This site asked a nanobody to cover hydrophobic side chains while accommodating the charged and polar groups among them. It lay across helices and loops of an archaeal thiamine-binding protein domain-containing protein, where methionines and isoleucines shared the surface with glutamates and an arginine.

Target sequence: MIVAEFSVIPMGAGTSAGRYIRAVHEMLRNSGIRFVPGAMSTTIEAESIEQVCMIVERANKILTDMEVQRVITTVTIDYRLDKVISIDTKLKALEGGA

Starting nanobody: QVQLVESGGGMVQPGGSLRLSCAASGFLLEFFDISWVRRAPGKGPEWVSVIRDSGGSTSYADSVEGRFTISRDNAKNTLYLQMNSLKPEDTALYYCARGAGSSRSGGLSYWGQGTQVTVSS

The predicted pose of the binder on its target:
Amino acid sequence: MIVAEFSVIPMGAGTSAGRYIRAVHEMLRNSGIRFVPGAMSTTIEAESIEQVCMIVERANKILTDMEVQRVITTVTIDYRLDKVISIDTKLKALEGGA
Amino acid sequence: QVQLVESGGGMVQPGGSLRLSCAASGFLLEFFDISWVRRAPGKGPEWVSVIRDSGGSTSYADSVEGRFTISRDNAKNTLYLQMNSLKPEDTALYYCARGAGSSRSGGLSYWGQGTQVTVSS
């Protein structure tokens, strides 16, 4: 299990990017992928780095299908071989580590 | 909820062809490894083929390699198995299945009802 976060920033979309981000969340809602939307990024659970990249590629395609000509994408991946992680275990560690 | 529905089975003569379909709902096929598994009369489940989530790399059991082709249509959320040069030993109930983890190391968690393929003279 991999936990990653990503953001897609539609360039040239004017002052309202909300409809683009809602379209990406709709795809994730229908995908079977566990995710948590955040204020600045979206956190996902994935089985591999390759799956993270496929999710990110699909997110970019949604924006380009909506006529966006340039997208800035960031991805952060917690790739950990020493223990099993999930969104829930990472959040629980913050509570215990405060 | 996750559902997988197989179709396209039937009776065919040796050397014939069939195309099986697996309609998926409740998830997007492109994000998961999806397998075909078959169960011959009186036998346990036998893995047949898998297509990976990552751009469609495929693997086959030795017994079907060169004769069967797994594919998917992400727009239709449907998995396919093209079966050519069919033999009597291919007679089985064919299932599509999805794992919860990696396709080669994890168990298969979701299954369809199966579609019957019968190869006989």

All structures and effects on binding described here were predicted by computer, not measured. Numbering runs sequentially along each chain rather than by an antibody scheme. Every mutation was in the nanobody, and each design was compared with the best so far, called the working design.

## Design 1: Gly101Ser

Gly101Ser added a small polar side chain in CDR3, where the glycine had grazed target Glu47. The design scored about level with the starting nanobody, which remained the working design. The variant could not be placed reliably on the target, so its contacts were unknown.

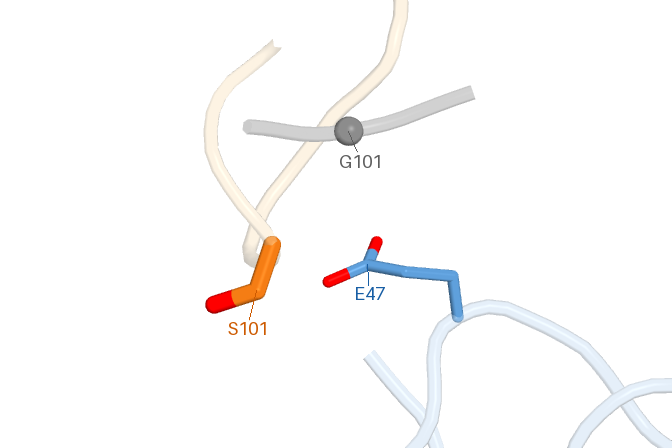
Gly101Ser is laid onto the earlier design's pose near target Glu47, with the old residue gray, the new one orange and target residues blue. Only one of the repeated predictions is pictured each time, with dashes for its possible hydrogen bonds; the text goes by what most predictions agree on, which may be fewer bonds.

## Design 2: Gly55Met

Gly55Met changed a CDR2 residue that had no consistent contact with the target. There was little to separate this design from the working design, and the glycine stayed. The methionine only brushed target Glu50, probably burying too little surface to matter.

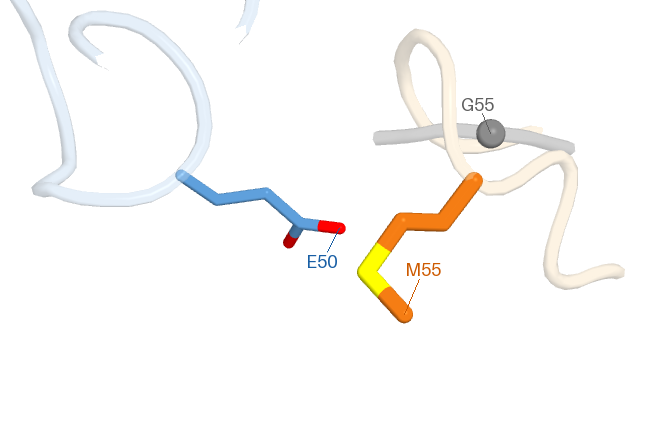
Gly55Met is shown with target Glu50.

## Design 3: Phe32Trp, Ser54Gly and Ala100Ser

In CDR1, Phe32 had rested on target Gly32. Ser54 in CDR2 had lain against target Glu50 and hydrogen-bonded to it, while Ala100 in CDR3 had no regular partner. With Phe32Trp, Ser54Gly and Ala100Ser, the design scored above the working design and replaced it.

Trp32 hydrogen-bonded to the backbone of target Ser31 and covered target Gly32, Ile33 and Glu47. Gly54 gave up the serine's contacts and just reached target Met54, Ser100 found no partner, and binder Leu28 gained contact with target Asn30. The indole's broad face and NH donor offered a plausible explanation, although the three effects were not separated.

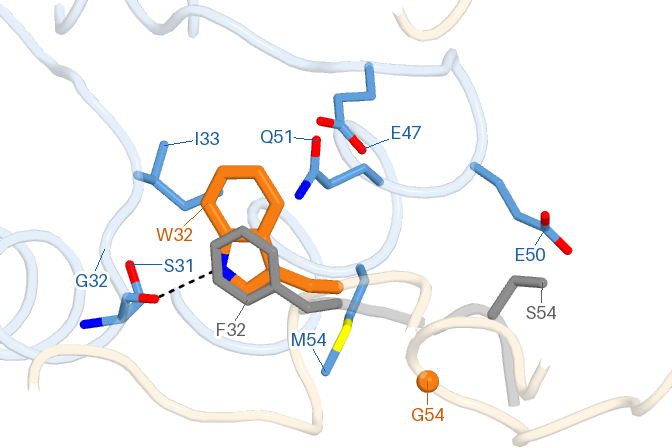
Phe32Trp and Ser54Gly appear with target Ser31, Gly32, Ile33, Glu47, Glu50 and Met54.

## Design 4: Gly101Arg

Gly101Arg revisited the CDR3 glycine, which by now had no lasting target contact. It scored above the working design and was kept. The arginine had no lasting contact either, so the contacts did not explain the gain. Longer-range attraction to the site's glutamates was one possibility.

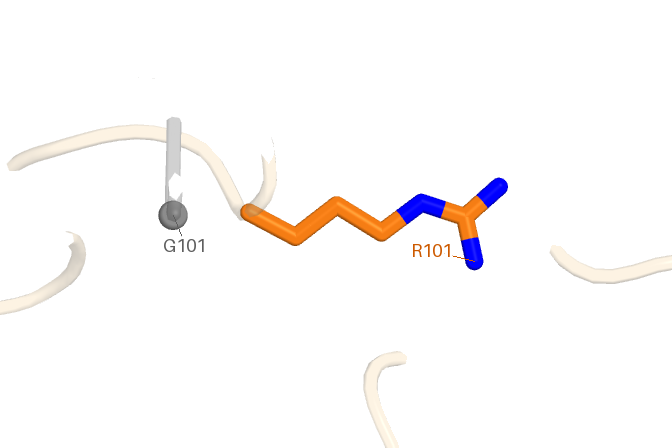
Gly101Arg is shown with no target residue close enough to draw.

## Design 5: Phe31Tyr and Trp32Leu

Phe31Tyr and Trp32Leu altered adjacent CDR1 aromatics. Phe31 had sat among target Met27, Ser31, Met54 and Arg58, its backbone hydrogen-bonded to target Gln51. Trp32 had bonded to the target Ser31 backbone and covered target Gly32, Ile33, Glu47 and, by this stage, Gln51.

The pair scored far below the working design and was dropped. No dependable pose emerged. Burying a hydroxyl among methionines could have been costly, as could losing the indole, but neither could be singled out.

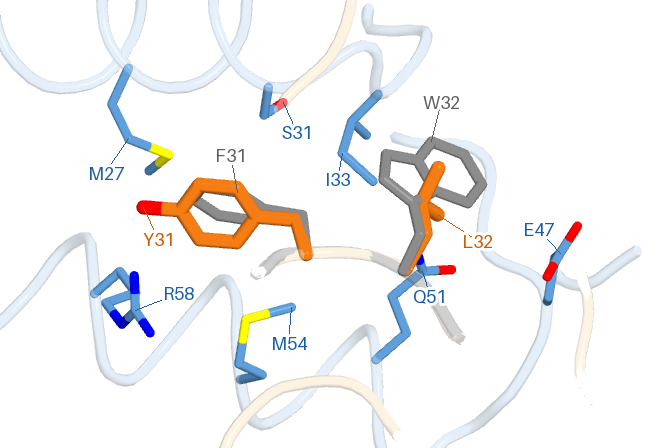
Phe31Tyr and Trp32Leu are laid onto the earlier pose among target Met27, Ser31, Ile33, Glu47, Gln51, Met54 and Arg58.

## Design 6: Leu28Phe

Leu28Phe enlarged a CDR1 residue that had leaned on target Asn30 and Ser31, sharing a backbone-to-backbone hydrogen bond with the latter. The result scored far below the working design, so leucine was retained. The pose was too uncertain to show why, though the rigid ring may have been hard to accommodate in this version of the interface.

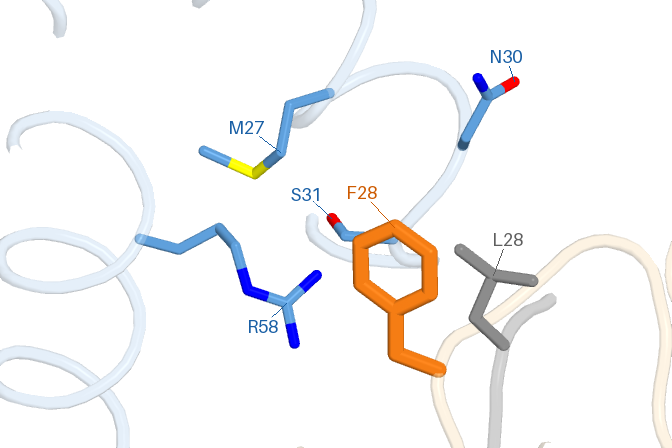
Leu28Phe is shown with target Met27, Asn30, Ser31 and Arg58.

## Design 7: Phe27Trp

Phe27Trp put a larger ring at a CDR1 position that had only skimmed target Asn30, Ser31 and Gly32. Scoring far below the working design, it was discarded. No trustworthy placement was found for it. Given how little Phe27 had touched, its role may have been to support the shape of CDR1.

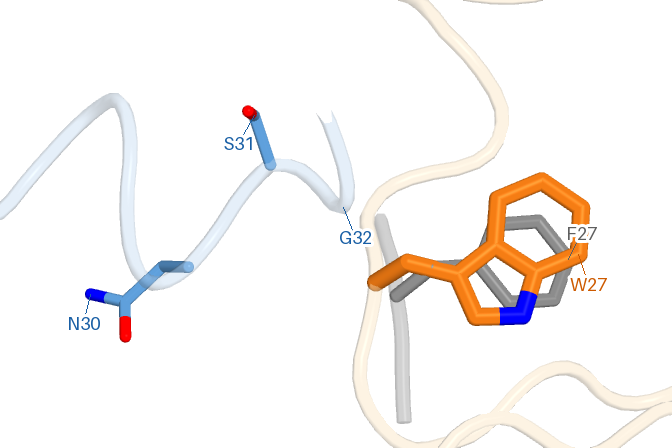
Phe27Trp appears beside target Asn30, Ser31 and Gly32.

## Design 8: Trp32Phe, Arg52Thr and Asp53Glu

Trp32Phe removed the indole that had bonded to target Ser31 and covered the adjoining loop. In CDR2, Arg52Thr replaced the salt-bridge partner of target Glu50, and Asp53Glu lengthened a side chain that had rested on target Met54. Together they scored below the working design, and none was kept.

Phe32 still touched target Gly32 and Ile33 but lacked the hydrogen bond, and Thr52 made no stable contact. Glu53 stayed on target Met54 and hydrogen-bonded to target Ser48, but brought its negative charge close to target Glu47 and Glu50. Lost contacts and repulsion could both have contributed.

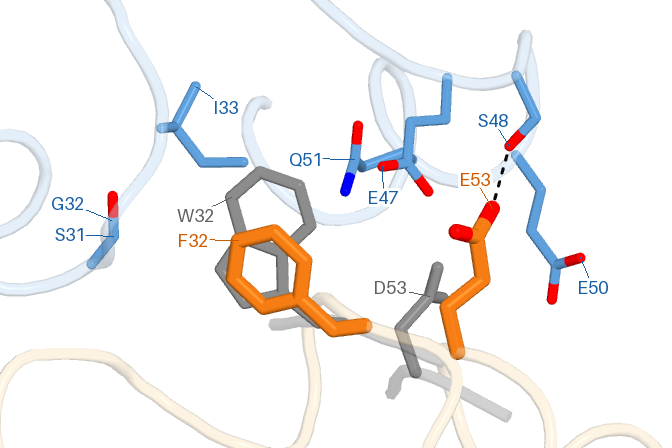
Trp32Phe and Asp53Glu are shown with target Ser31, Gly32, Ile33, Glu47, Ser48 and Glu50.

## Design 9: Trp32His

Trp32His changed only the residue that had spanned target Gly32, Ile33, Glu47 and Gln51 and bonded to the target Ser31 backbone. Histidine scored below tryptophan, which stayed in the working design.

His32 preserved the hydrogen bond and the contacts with target Gly32 and Ile33, but no longer reached target Glu47 or Gln51. Binder Arg52 also lost its salt bridge, although binder Phe31 picked up target Ile33 and binder Asp53 picked up target Gln51. The hydrogen bond alone was apparently not enough, and the larger ring may have helped seat the neighboring loops.

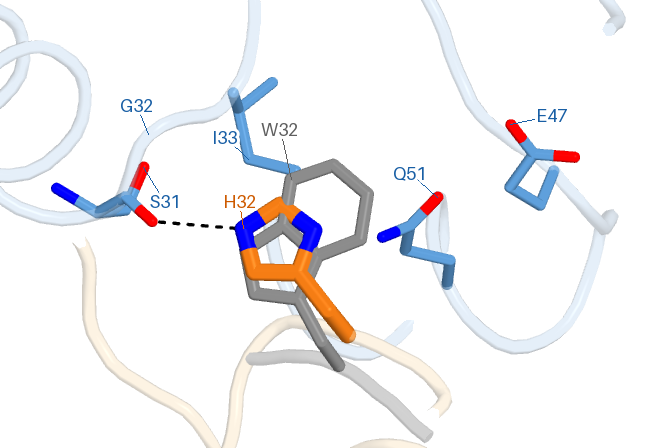
Trp32His appears with target Ser31, Gly32, Ile33, Glu47 and Gln51.

## Design 10: Trp32Tyr, Asp53His and Arg104Glu

Trp32Tyr replaced the same indole, Asp53His changed the residue lying on target Met54, and Arg104Glu reversed the charge of a CDR3 residue that had hydrogen-bonded to the backbone of target Arg80. The combination scored below the working design and was set aside.

Tyr32 bonded to the backbone of target Gly32 instead and lay against target Glu47. His53 hydrogen-bonded to target Glu50 and touched both it and target Met54, while Glu104 had no persistent partner. Reduced coverage at binder position 32, or a new carboxylate near an acidic site, may have outweighed anything the histidine offered.

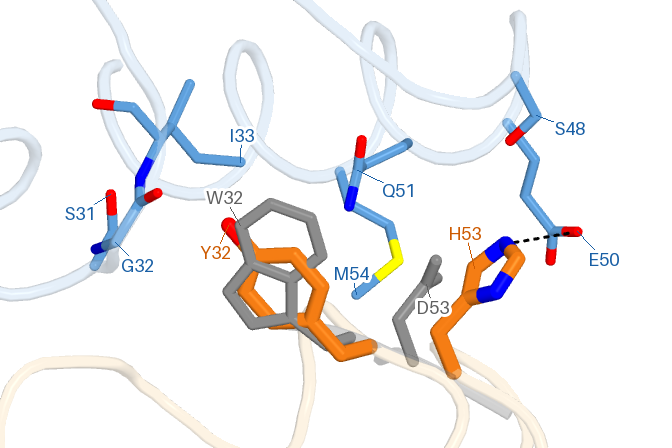
Trp32Tyr and Asp53His are shown with target Ser31, Gly32, Ile33, Glu50, Gln51 and Met54.

## Design 11: Glu30Asp, Arg104Pro and Ser105Gly

Glu30Asp shortened the CDR1 acid that had formed a salt bridge with target Arg58. Arg104Pro and Ser105Gly replaced CDR3 residues that had hydrogen-bonded to the backbones of target Arg80 and Met1, respectively. This design scored above the working design, and all three mutations were carried forward.

Asp30 kept the salt bridge, Pro104 lightly touched target Met1 and Glu47, and Gly105 had no regular contact. Binder Asp53 gained contact with target Gln51. The two CDR3 hydrogen bonds seemed dispensable. A shorter acid or a reshaped loop might have helped, but the contacts gave no clear cause.

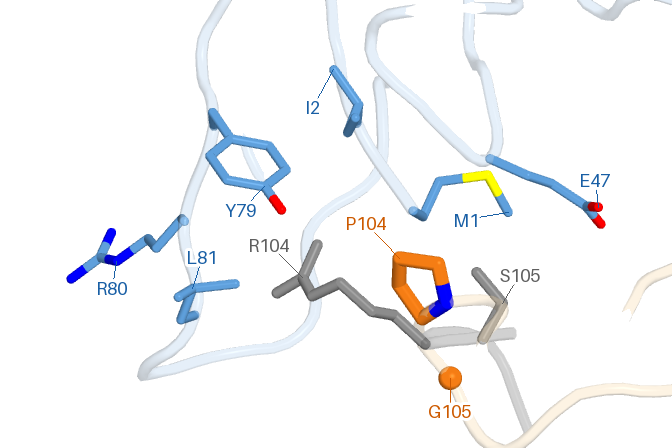
Arg104Pro and Ser105Gly appear with target Met1, Ile2, Glu47, Tyr79, Arg80 and Leu81.

## Design 12: Leu28Phe in the updated design

Leu28Phe was made in the new working design, where leucine still lay on target Asn30 and Ser31. It scored far below that design and was not adopted.

Phe28 retained those contacts and the backbone hydrogen bond, and also reached target Met27. However, binder Trp32 and Asp53 both lost contact with target Gln51, suggesting that the ring gained its local contact at the expense of the fit elsewhere.

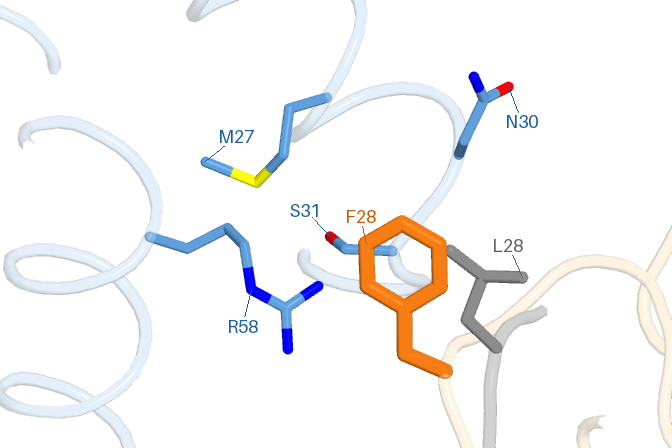
Leu28Phe is drawn among target Met27, Asn30, Ser31 and Arg58.

## Design 13: Leu28Phe and Asp53Leu

Leu28Phe, at the contact with target Asn30 and Ser31, was paired with Asp53Leu. The aspartate had touched target Gln51 and Met54, with its charge close to that of target Glu50. The pair scored above the working design and took its place.

Phe28 made the same contacts as in design 12, and Leu53 settled against target Glu50 and Gln51. Binder Phe31 gained target Ile33, while binder Trp32 lost its hydrogen bond to target Ser31.

Only Asp53Leu distinguished this design from design 12, so it accounted for the recovery, probably by replacing charge repulsion with neutral packing. Leu53 was never tried alongside Leu28, which left open whether Phe28 had become useful or merely tolerable.

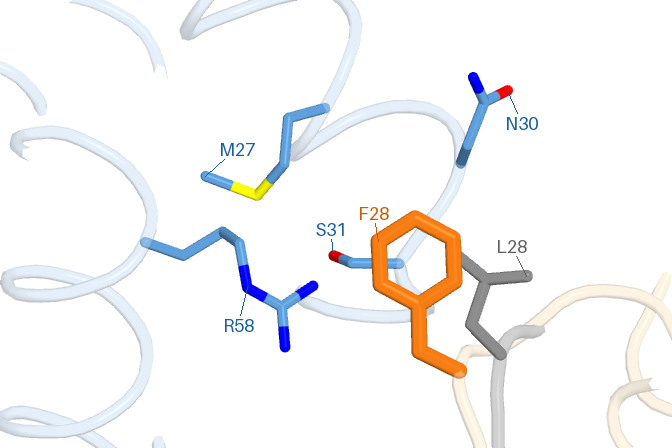
The Leu28Phe mutation of this pair is shown with target Met27, Asn30, Ser31 and Arg58.

## Design 14: Arg52Ser and Gly99Leu

Arg52Ser replaced the arginine paired with target Glu50, and Gly99Leu added bulk at a CDR3 position with no consistent contact. The design scored below the working design, and both were dropped. Ser52 did not engage the target, and Leu99 only grazed target Glu47. The missing salt bridge was a likely cause, though the leucine could also have contributed.

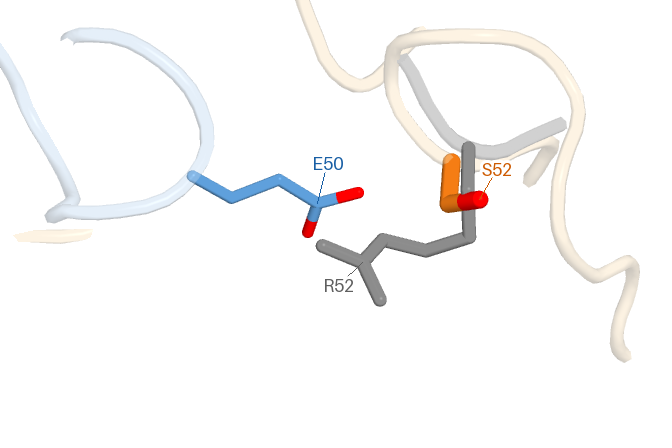
Arg52Ser appears with target Glu50.

## Design 15: Ile34Met, Ser57Thr and Ser102Leu

Ile34Met, Ser57Thr and Ser102Leu changed one residue in each CDR, none in sustained contact with the target. The trio scored below the working design and was not retained. The new residues made no sustained contact either, and binder Trp32 regained its bond to the target Ser31 backbone. The contacts did not account for the decline, which may have come from altered loop shape or internal packing.

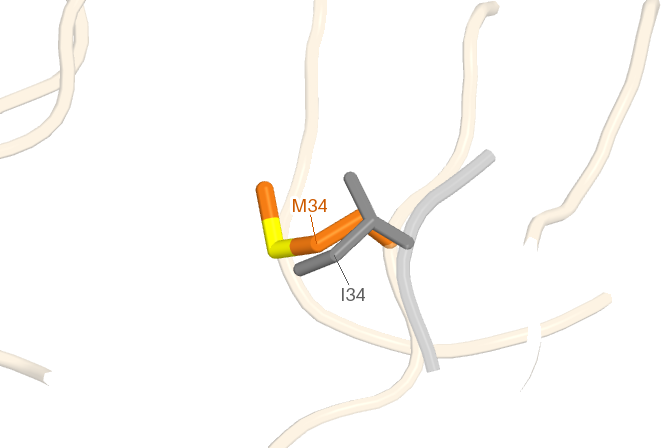
Ile34Met is shown with no target residue near enough to draw.

## Design 16: Arg52Ser

Arg52Ser on its own replaced the salt-bridge partner of target Glu50. Serine scored below arginine, leaving the working design unchanged. Ser52 had no stable contact, and binder Phe31 lost target Ile33, although binder Trp32 recovered its hydrogen bond to target Ser31. This single mutation gave the clearest support for the value of the salt bridge.

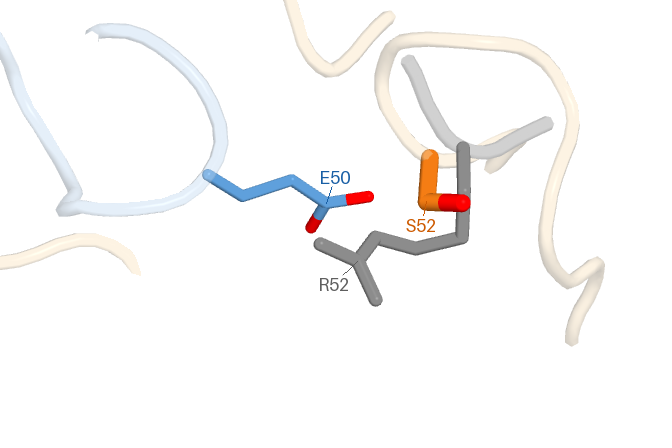
The lone Arg52Ser mutation is shown beside target Glu50.

## What the predictions favored

Design 13 was the best overall and scored far above the starting nanobody, with moderate confidence in its predicted interface. It carried Leu28Phe, Glu30Asp, Phe32Trp, Asp53Leu, Ser54Gly, Ala100Ser, Gly101Arg, Arg104Pro and Ser105Gly.

Final nanobody: QVQLVESGGGMVQPGGSLRLSCAASGFFLDFWDISWVRRAPGKGPEWVSVIRLGGGSTSYADSVEGRFTISRDNAKNTLYLQMNSLKPEDTALYYCARGSRSSPGGGLSYWGQGTQVTVSS

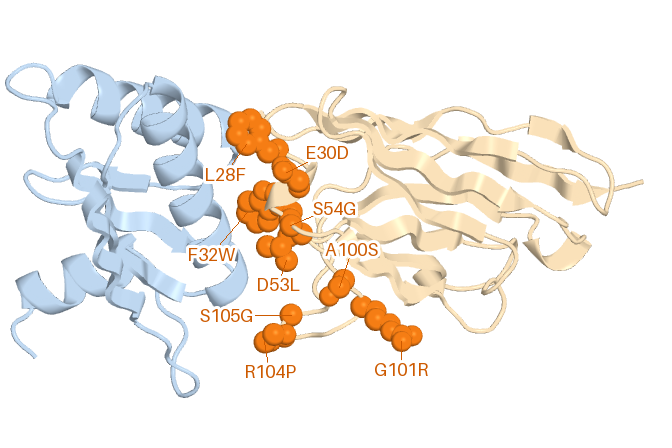
The whole final complex is shown with the target pale blue, the binder pale orange and the side chains that differ from the start as orange spheres.

The predictions favored an aromatic CDR1 at the center of the interface. Binder Phe31 lay against target Met27, Ser31, Ile33, Met54, Ile55 and Arg58, with its backbone bonded to target Gln51. Binder Trp32 covered target Gly32 and Ile33, and every design that shrank it scored lower, although its hydrogen bond appeared optional. Binder position 28 supplied hydrophobic packing and a backbone bond to target Ser31, with phenylalanine favored only in the company of Leu53.

Around that center, they favored complementary charges: an acid at binder position 30 for target Arg58, arginine at 52 for target Glu50, and neutral leucine at 53 beside that same glutamate. Arg101 in CDR3 also improved predicted binding, despite having no steady partner. The changes to avoid were removing binder Arg52, enlarging binder Phe27 to tryptophan, and combining Phe28 with Asp53. An extra contact or hydrogen bond was a poor guide to predicted binding unless the rest of the interface also fitted.